A lone arginine stands out on this patch of the target. It sits in a loop among glutamates, an aspartate and a scattering of leucines, the only positively charged side chain on a surface that is otherwise acidic or greasy. The target is an HPt domain-containing protein from Desulfosarcina, possibly one domain of a longer protein. HPt domains typically pass phosphate groups along bacterial signalling chains. The binder is a nanobody, a single antibody domain that grips mainly with three loops, CDR1, CDR2 and CDR3. Both structures and binding outcomes here are computed predictions; nothing was measured.

Target sequence: MNFQELAEELGLEEEDYRELIELFMETGQADLSQLKTALDAGDAETVSRRAHTLCGSSGNMRLMKLHETAKRIELAADDGRLDNLSDDLNALEEGFANIARSLQG
Starting nanobody: QVQLAETGGGLVQPGGARTLSCAASESTRPFFLMGWYRQAPGKPRELVAEIFGIDLTEYGDSLKGRFTISRDNAANTVNLQMNNLAPEDTALYYCNAQLVRSRKIYEYWGQGTQVTVSS

Predicted starting complex, target first:
Amino acid sequence: MNFQELAEELGLEEEDYRELIELFMETGQADLSQLKTALDAGDAETVSRRAHTLCGSSGNMRLMKLHETAKRIELAADDGRLDNLSDDLNALEEGFANIARSLQG
Amino acid sequence: QVQLAETGGGLVQPGGARTLSCAASESTRPFFLMGWYRQAPGKPRELVAEIFGIDLTEYGDSLKGRFTISRDNAANTVNLQMNNLAPEDTALYYCNAQLVRSRKIYEYWGQGTQVTVSS
């Protein structure tokens, strides 16, 4: 289904892509948690670093909605602008929830 | 079992060019990551270039533009074109490849090929 198309873009078997996605979910959820904590603390440098990591890893997996959202957060944090990121943070959370549901089925 | 074989090393003059090639033995699974690392004496091994999947490249600091990684259509060969070489590029260059199986990442290294840029 959706994972099959993404795997083909990477030249991988779907089963291998799903295994990489499971590993991505483990580290990506930790990165998201650290990003949320840094955002609450107003720590723009940490927000930028966590968003950068999410941007790179999601791009590697061809998860383009996550990738683009993480990039917007990274760029905003680089400029010290943390005020209007709640919608992007919600989009990241929904993206991870979507991936989790897709792994079940 | 997977084995990586590097070729293309040797002595080169400053400003010169070299192409390194790495061929993997046959594998039952595609590699999701292939790349090149280097290590000079007394220094840590560092990333030179890598390809994720079939076309997503990343380069070590200050190497983009001088070094180009590419992959042959056959899938199990990765090349590194190095231009404008300087003595600082002298190192043992290693091929690296990674695959995933049964929720584990398996990493393979070649034995390395020496590139020496005369001073």
């Amino acid at each position: 289904m959706n994972f099959q198309e993404l795997a083909e873009e990477l030249g991988l078997e779907e089963e291998d892509y799903r295994e990489l996605i499971e590993l991505f979910m483990e580290t990506g959820q930790a990165d998201l948690s650290q990003l949320k904590t840094a955002l609450d603390a107003g720590d723009a440098e940490t927000v930028s670093r966590r968003a950068h990591t999410l941007c790179g890893s999601s791009g590697n997996m061809r998860l383009m909605k996550l990738h683009e959202t993480a990039k917007r957060i990274e760029l905003a944090a680089d400029d010290g602008r943390l005020d209007n990121l709640s919608d992007d943070l919600n989009a990241l959370e929904e993206g991870f929830a979507n991936i989790a549901r897709s792994l079940q089925g | 079992q997977v084995q990586l074989a590097e070729t293309g090393g040797g002595l080169v003059q400053p400003g010169g060019a070299r192409t390194l090639s790495c061929a993997a033995s046959e594998s039952t699974r595609p590699f999701f990551l292939m790349g090149w690392y280097r290590q000079a004496p007394g220094k840590p091994r560092e990333l030179v270039a890598e390809i994720f999947g079939i076309d997503l490249t990343e380069y070590g600091d200050s190497l983009k533009g001088r070094f180009t990684i590419s992959r042959d259509n056959a899938a199990n060969t990765v090349n590194l074109q190095m231009n404008n070489l300087a003595p600082e590029d002298t190192a043992l260059y290693y091929c690296n490849a990674q695959l995933v199986r049964s929720r584990k990442i398996y990493e393979y290294w070649g034995q390395g090929t020496q590139v020496t840029v005369s001073s």

Residues are numbered sequentially along each chain. The arginine is the target's R62, and in the starting model the binder's D55, in CDR2, formed a salt bridge with it. Nearby, F52 and L56 lay against the target's N60, with F52 also touching L10. In CDR1, R29 paired with D16 while P30 and F32 covered L12. In CDR3, V100 and I105 met the leucines L20 and L23, and R103 reached E19 and E22. Each design below altered the working design, and replaced it only if predicted to bind better.

In silico, the F32Y/R101G variant's affinity declined sharply relative to the working design. F32, in CDR1, had nestled against the target's L12 and L20, while R101, in CDR3, only grazed E19. With both changed, the model could no longer place the binder with confidence. Tyrosine's added hydroxyl may sit poorly between two leucines, though the glycine could equally be to blame.

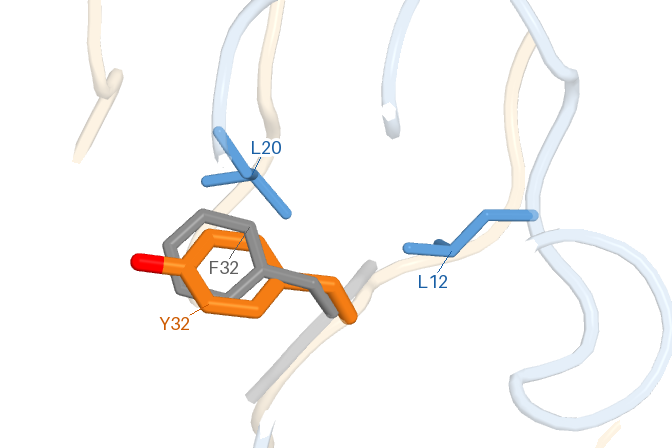
Close-up of F32Y laid onto the earlier design's pose, with the old side chain in gray, the new one in orange and the target's L12 and L20 in blue. Here and below, any dashes link polar atoms that lie close in one sampled model; the text goes by what most predictions agree on, which may be fewer bonds.

Against the target, R29I/R103H made for a much worse predicted binder. R29, in CDR1, had held a salt bridge with the target's D16. R103, in CDR3, had one with E22, along with contact and a backbone hydrogen bond to E19. No reliable placement survived the pair of changes. Isoleucine carries no charge to offer D16, which plausibly contributed, but the two effects can't be separated.

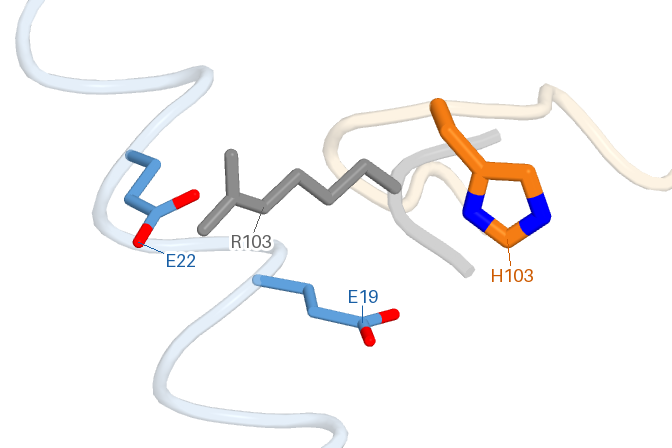
Close-up of R103H laid onto the earlier design's pose, beside the target's E19 and E22.

Basically, D55P/L56F pushed predicted binding sharply downward. These neighbours sit in CDR2, where D55 paired with the target's R62 and L56 rested on N60 and R62. The modelled complex became too uncertain to read contacts from. Proline has neither a charge for R62 nor much side chain to replace it with, which may be part of the story; the bulkier phenylalanine may be another.

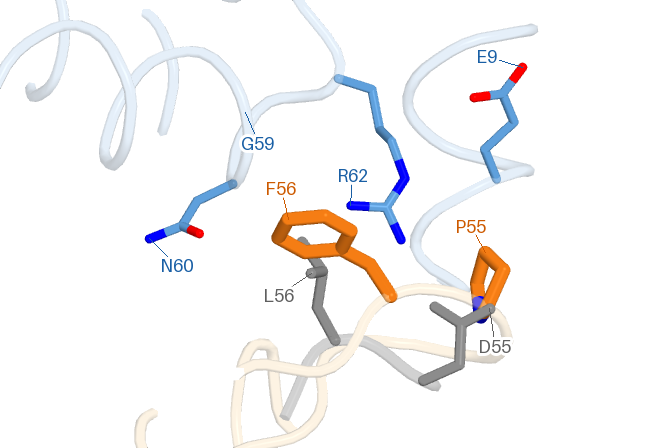
Close-up of D55P and L56F, with the target's E9, G59, N60 and R62.

With G53S/R103I, the binder likely ranked far below the working design. G53, in CDR2, had brushed the target's L10, and R103 had made its contacts with E19 and E22 from CDR3. Afterwards the predicted docking fell apart. Isoleucine can't form the salt bridge with E22, but serine also put extra bulk where there had been none, so the cause stays open.

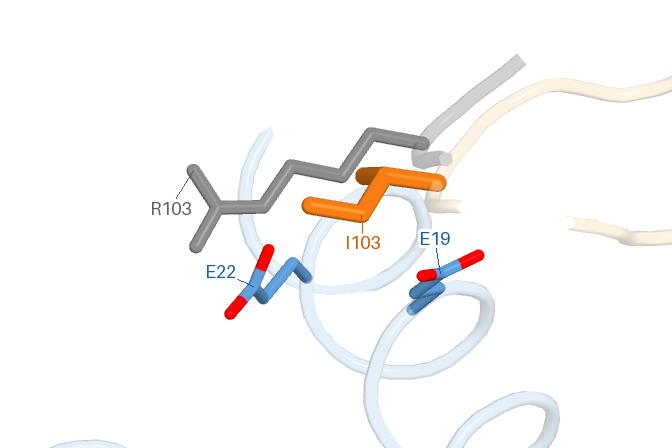
Close-up of R103I laid onto the earlier design's pose, near the target's E19 and E22.

In silico, the P30M/F52N variant's affinity fell far short of the working design's. P30, in CDR1, had rested on the target's L12, and F52, in CDR2, had covered L10 and N60. Neither new residue could be placed dependably. Asparagine is small and polar, so it probably makes a poor partner for L10, although methionine's share of the damage is unknown.

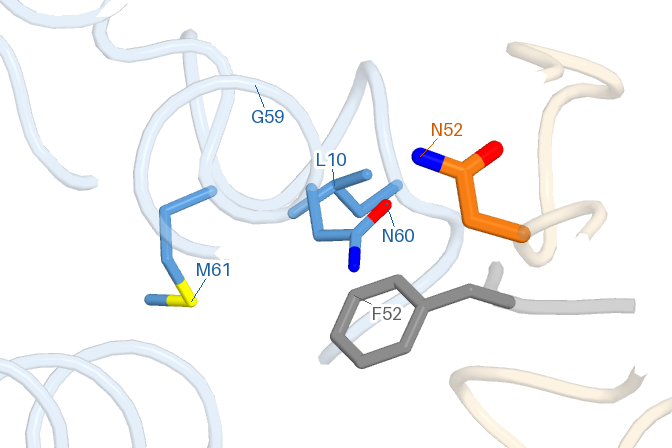
Close-up of F52N, with the target's L10, G59, N60 and M61.

Against the target, P30I/F52T made for a far weaker predicted binder. The same two positions were involved, with P30 on the target's L12 and F52 on L10 and N60, and again the model settled on no trustworthy arrangement. Threonine, like asparagine, lacks the broad aromatic ring that had covered L10. That may explain part of the drop, with the change at P30 still tangled up in it.

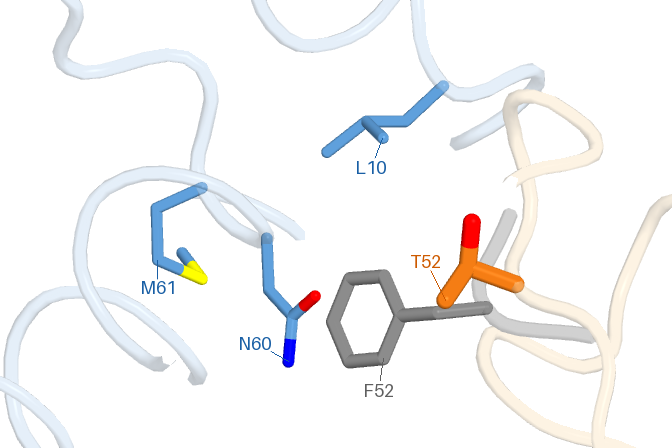
Close-up of F52T laid onto the earlier design's pose, with the target's L10, N60 and M61.

Basically, G53R pushed predicted binding a long way down. This time a single change was responsible. G53 had made only light contact with the target's L10, and replacing it left the binder without a dependable position. Arginine is long and charged where glycine has no side chain at all, so it likely asked for room that this part of CDR2 didn't have.

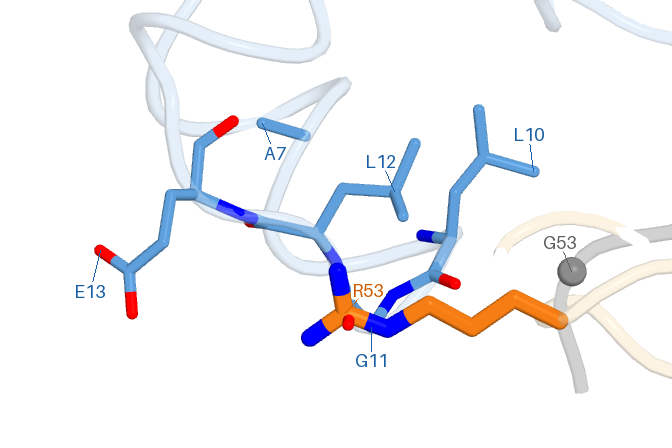
Close-up of G53R laid onto the earlier design's pose, near the target's A7, L10, G11, L12 and E13.

With D55G/S102M, the binder likely ranked well below the working design. D55 had its salt bridge with the target's R62, and S102, in CDR3, had a hydrogen bond from its backbone to E19. Confidence in the complex vanished. Glycine leaves nothing at position 55 to reach the target, a likely handicap. Methionine's role is harder to judge, because S102 had been using its backbone, which every residue has.

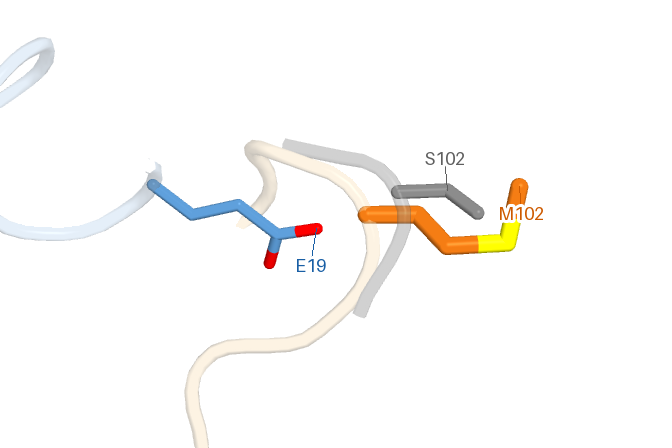
Close-up of S102M, beside the target's E19.

In silico, the D55Y variant's affinity improved over the working design. In CDR2, the salt bridge between D55 and the target's R62 was gone, and Y55 lay against L10 instead. Nearby, I54 picked up contact with G11, and R103 now also rested against E22. Tyrosine's large aromatic ring probably gained more from the greasy L10 than aspartate had from its charge. Y55 was carried forward into the working design.

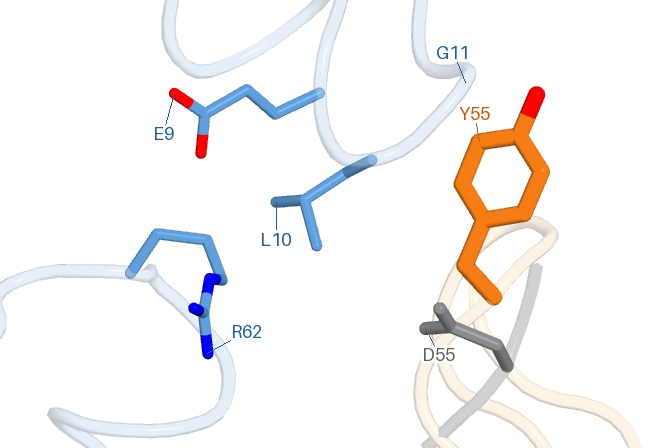
Close-up of D55Y, with the target's E9, L10, G11 and R62.

Against the target, I54G/Y55D made for a much poorer predicted binder. I54 had shared a backbone-to-backbone hydrogen bond with the target's L10 and touched G11, while Y55 covered L10. All of that became uncertain. Here the starting nanobody is a useful control: it carried D55 with I54 and was placed with clear contacts. That points to the glycine, whose flexibility and missing side chain may have unsettled the loop.

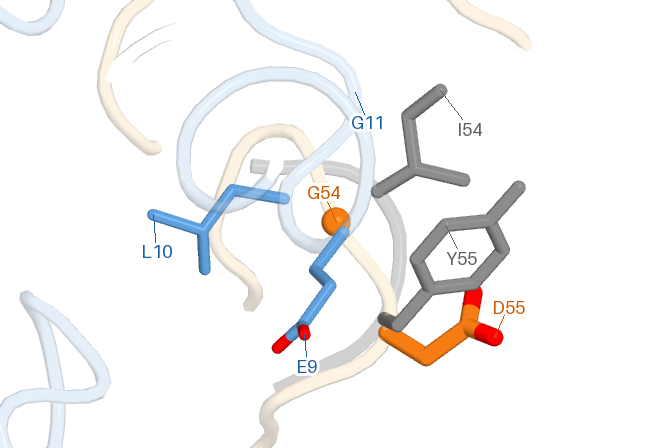
Close-up of I54G and Y55D laid onto the earlier design's pose, with the target's E9, L10 and G11.

Basically, V100S pushed predicted binding downward. V100, in CDR3, had rested on the target's D16, E19 and L20. S100 kept only E19, through a hydrogen bond. F52 gained contact with M61, but R103 no longer lay against E22. The small, polar serine likely gave up too much greasy contact with L20 for one hydrogen bond to repay.

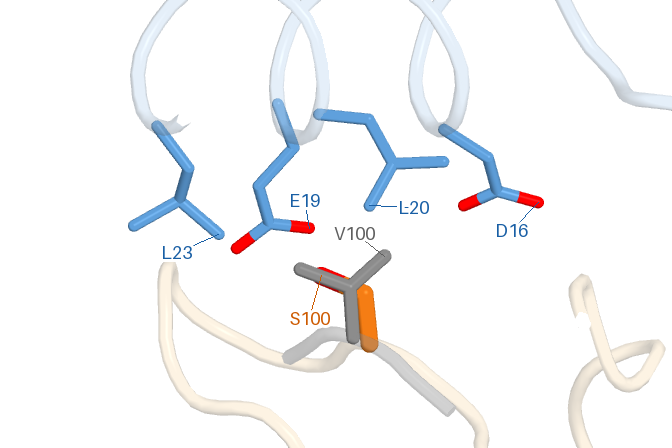
Close-up of V100S, with the target's D16, E19, L20 and L23.

With S102R/R103F, the binder likely ranked above the working design. Both residues, in CDR3, kept their backbone hydrogen bonds to the target's E19. The salt bridge between R103 and E22 disappeared, but F103 lay against both E19 and E22, and F52 reached M61. The phenylalanine's broader contact may have compensated for the lost charge, while R102 kept a positive charge close to this acidic stretch. The two changes were never tested apart, and both joined the working design.

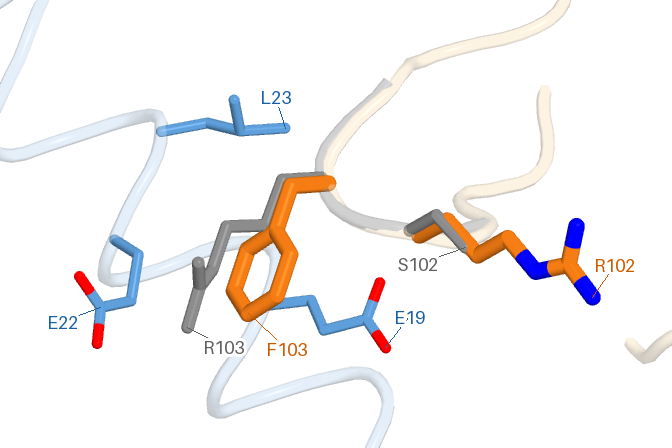
Close-up of S102R and R103F, with the target's E19, E22 and L23.

In silico, the F31Y/L56F variant's affinity declined relative to the working design. F31, in CDR1, had only skimmed the target's L12, and Y31 made no lasting contact. In CDR2, L56 had rested on L10 and N60; F56 stayed on L10 but traded N60 for R62. Phenylalanine may simply be too large to settle where leucine did, though these modest shifts don't fully explain the drop.

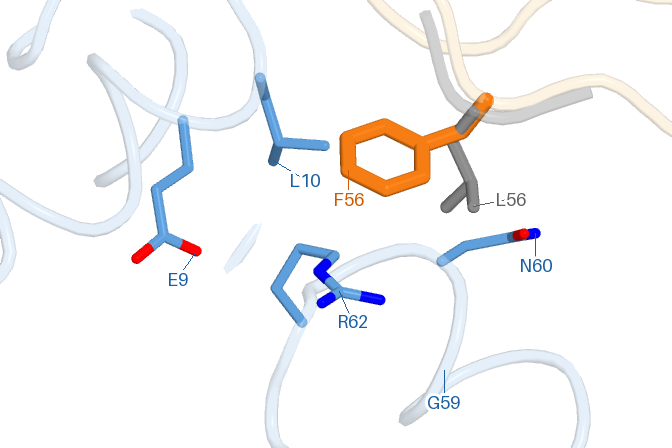
Close-up of L56F, with the target's E9, L10, G59, N60 and R62.

Against the target, Y55P/R101N made for a drastically worse predicted binder. Y55 had covered the target's E9 and L10 from CDR2, and R101 had lightly touched E19 from CDR3. The model lost its grip on the whole arrangement. Proline has no aromatic ring to lay over L10, a probable weakness, but the loss of R101 can't be ruled out as a contributor.

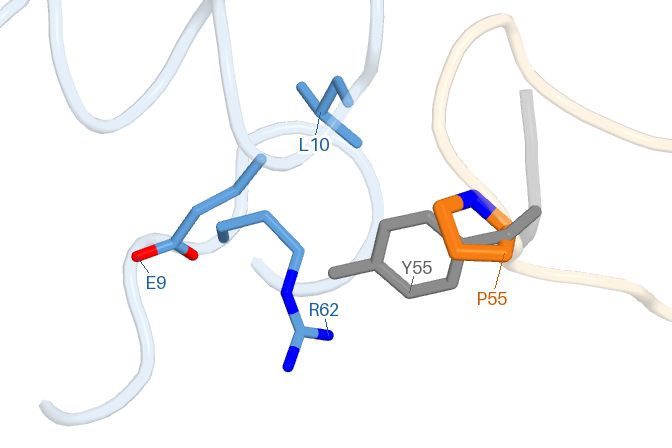
Close-up of Y55P laid onto the earlier design's pose, with the target's E9, L10 and R62.

Basically, F31V/F103R pushed predicted binding steeply downward. In CDR3, R103 formed salt bridges with the target's E22 and E26, yet it gave up the backbone hydrogen bond to E19 and the contact there. V31 made no steady contact, F32 left L12 and V100 left D16, while P30 gained D16. The new charge pairs apparently didn't repay those losses, though the part played by V31 is unclear.

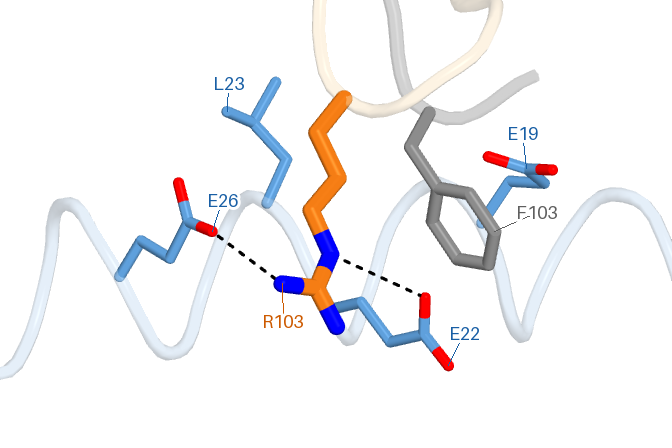
Close-up of F103R, with the target's E19, E22, L23 and E26.

With F52I, the binder likely ranked far below the working design. F52, in CDR2, had covered the target's L10, N60 and M61, and this single change was enough to leave the binder without a convincing position. Isoleucine is greasy too, so greasiness alone was evidently not sufficient. The larger, flat ring of phenylalanine probably matters here.

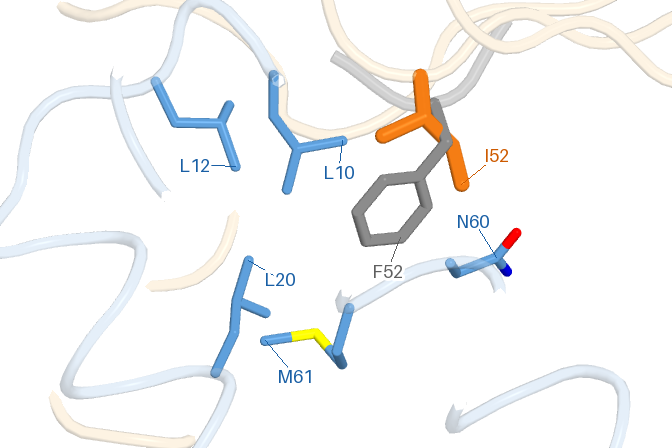
Close-up of F52I laid onto the earlier design's pose, with the target's L10, L12, L20, N60 and M61.

In silico, the I54K/T57P variant's affinity improved on the working design's. In CDR2, K54 kept the backbone-to-backbone hydrogen bond with the target's L10 and the contact with G11. Position 57 touched nothing before or after. Y55 gained G11, while F32 let go of L12. Those contacts hardly account for the gain; lysine's positive charge may suit such an acidic surface, though no salt bridge appeared. Both changes entered the working design.

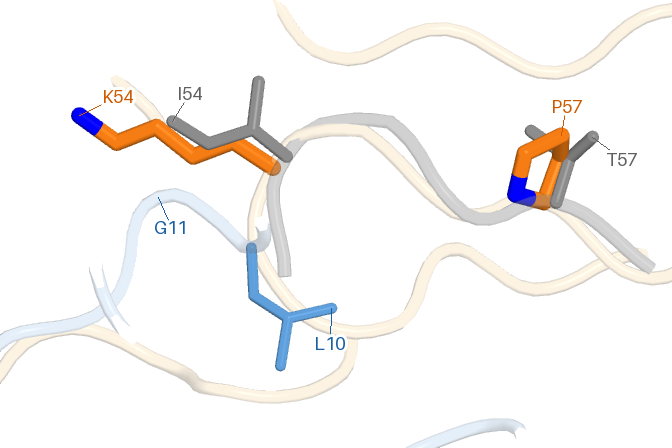
Close-up of I54K and T57P, with the target's L10 and G11.

That design was the best overall, carrying D55Y, S102R, R103F, I54K and T57P. It was predicted to bind far better than the starting nanobody, with moderate confidence in the modelled interface.

Best design: QVQLAETGGGLVQPGGARTLSCAASESTRPFFLMGWYRQAPGKPRELVAEIFGKYLPEYGDSLKGRFTISRDNAANTVNLQMNNLAPEDTALYYCNAQLVRRFKIYEYWGQGTQVTVSS

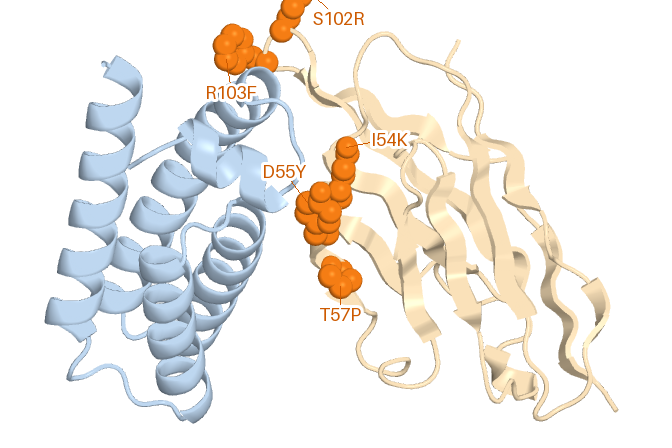
The whole complex, with the target in pale blue, the binder in pale orange and the side chains that differ from the start shown as orange spheres.

What does this target want from a binder? The predictions favor a CDR2 that covers the target's L10 and its surroundings with aromatic rings. Phenylalanine at 52 has the firmest support, since isoleucine alone undid the pose and asparagine and threonine failed in pairs. Tyrosine at 55 beat aspartate directly, while proline and glycine there fared badly in combinations. Between them, position 53 favors glycine and has no evident room for arginine. Position 54 seems to need a real side chain, and either isoleucine or lysine can keep the backbone bond to L10. Leucine looks safer than phenylalanine at 56, though that rests on paired changes.

In CDR3, the predictions favor a greasy valine at 100, against the target's L20, over serine. At 103, phenylalanine is the preferred choice over arginine, with histidine and isoleucine doing poorly in pairs; arginine at 102 came with that gain, so its own value is unproven. I105, which meets L23, was never varied. In CDR1, keeping R29 opposite D16, along with P30 and F32, is the cautious course, because every change there came with another and was predicted to hurt.

The broader lesson is that an acidic surface doesn't automatically reward more salt bridges. Here the predictions favor well-placed aromatic and greasy contacts, steady backbone hydrogen bonds to L10 and E19, and positive charge where it costs neither. What to avoid is small or polar residues in the greasy spots, and bulk where the loop has only glycine.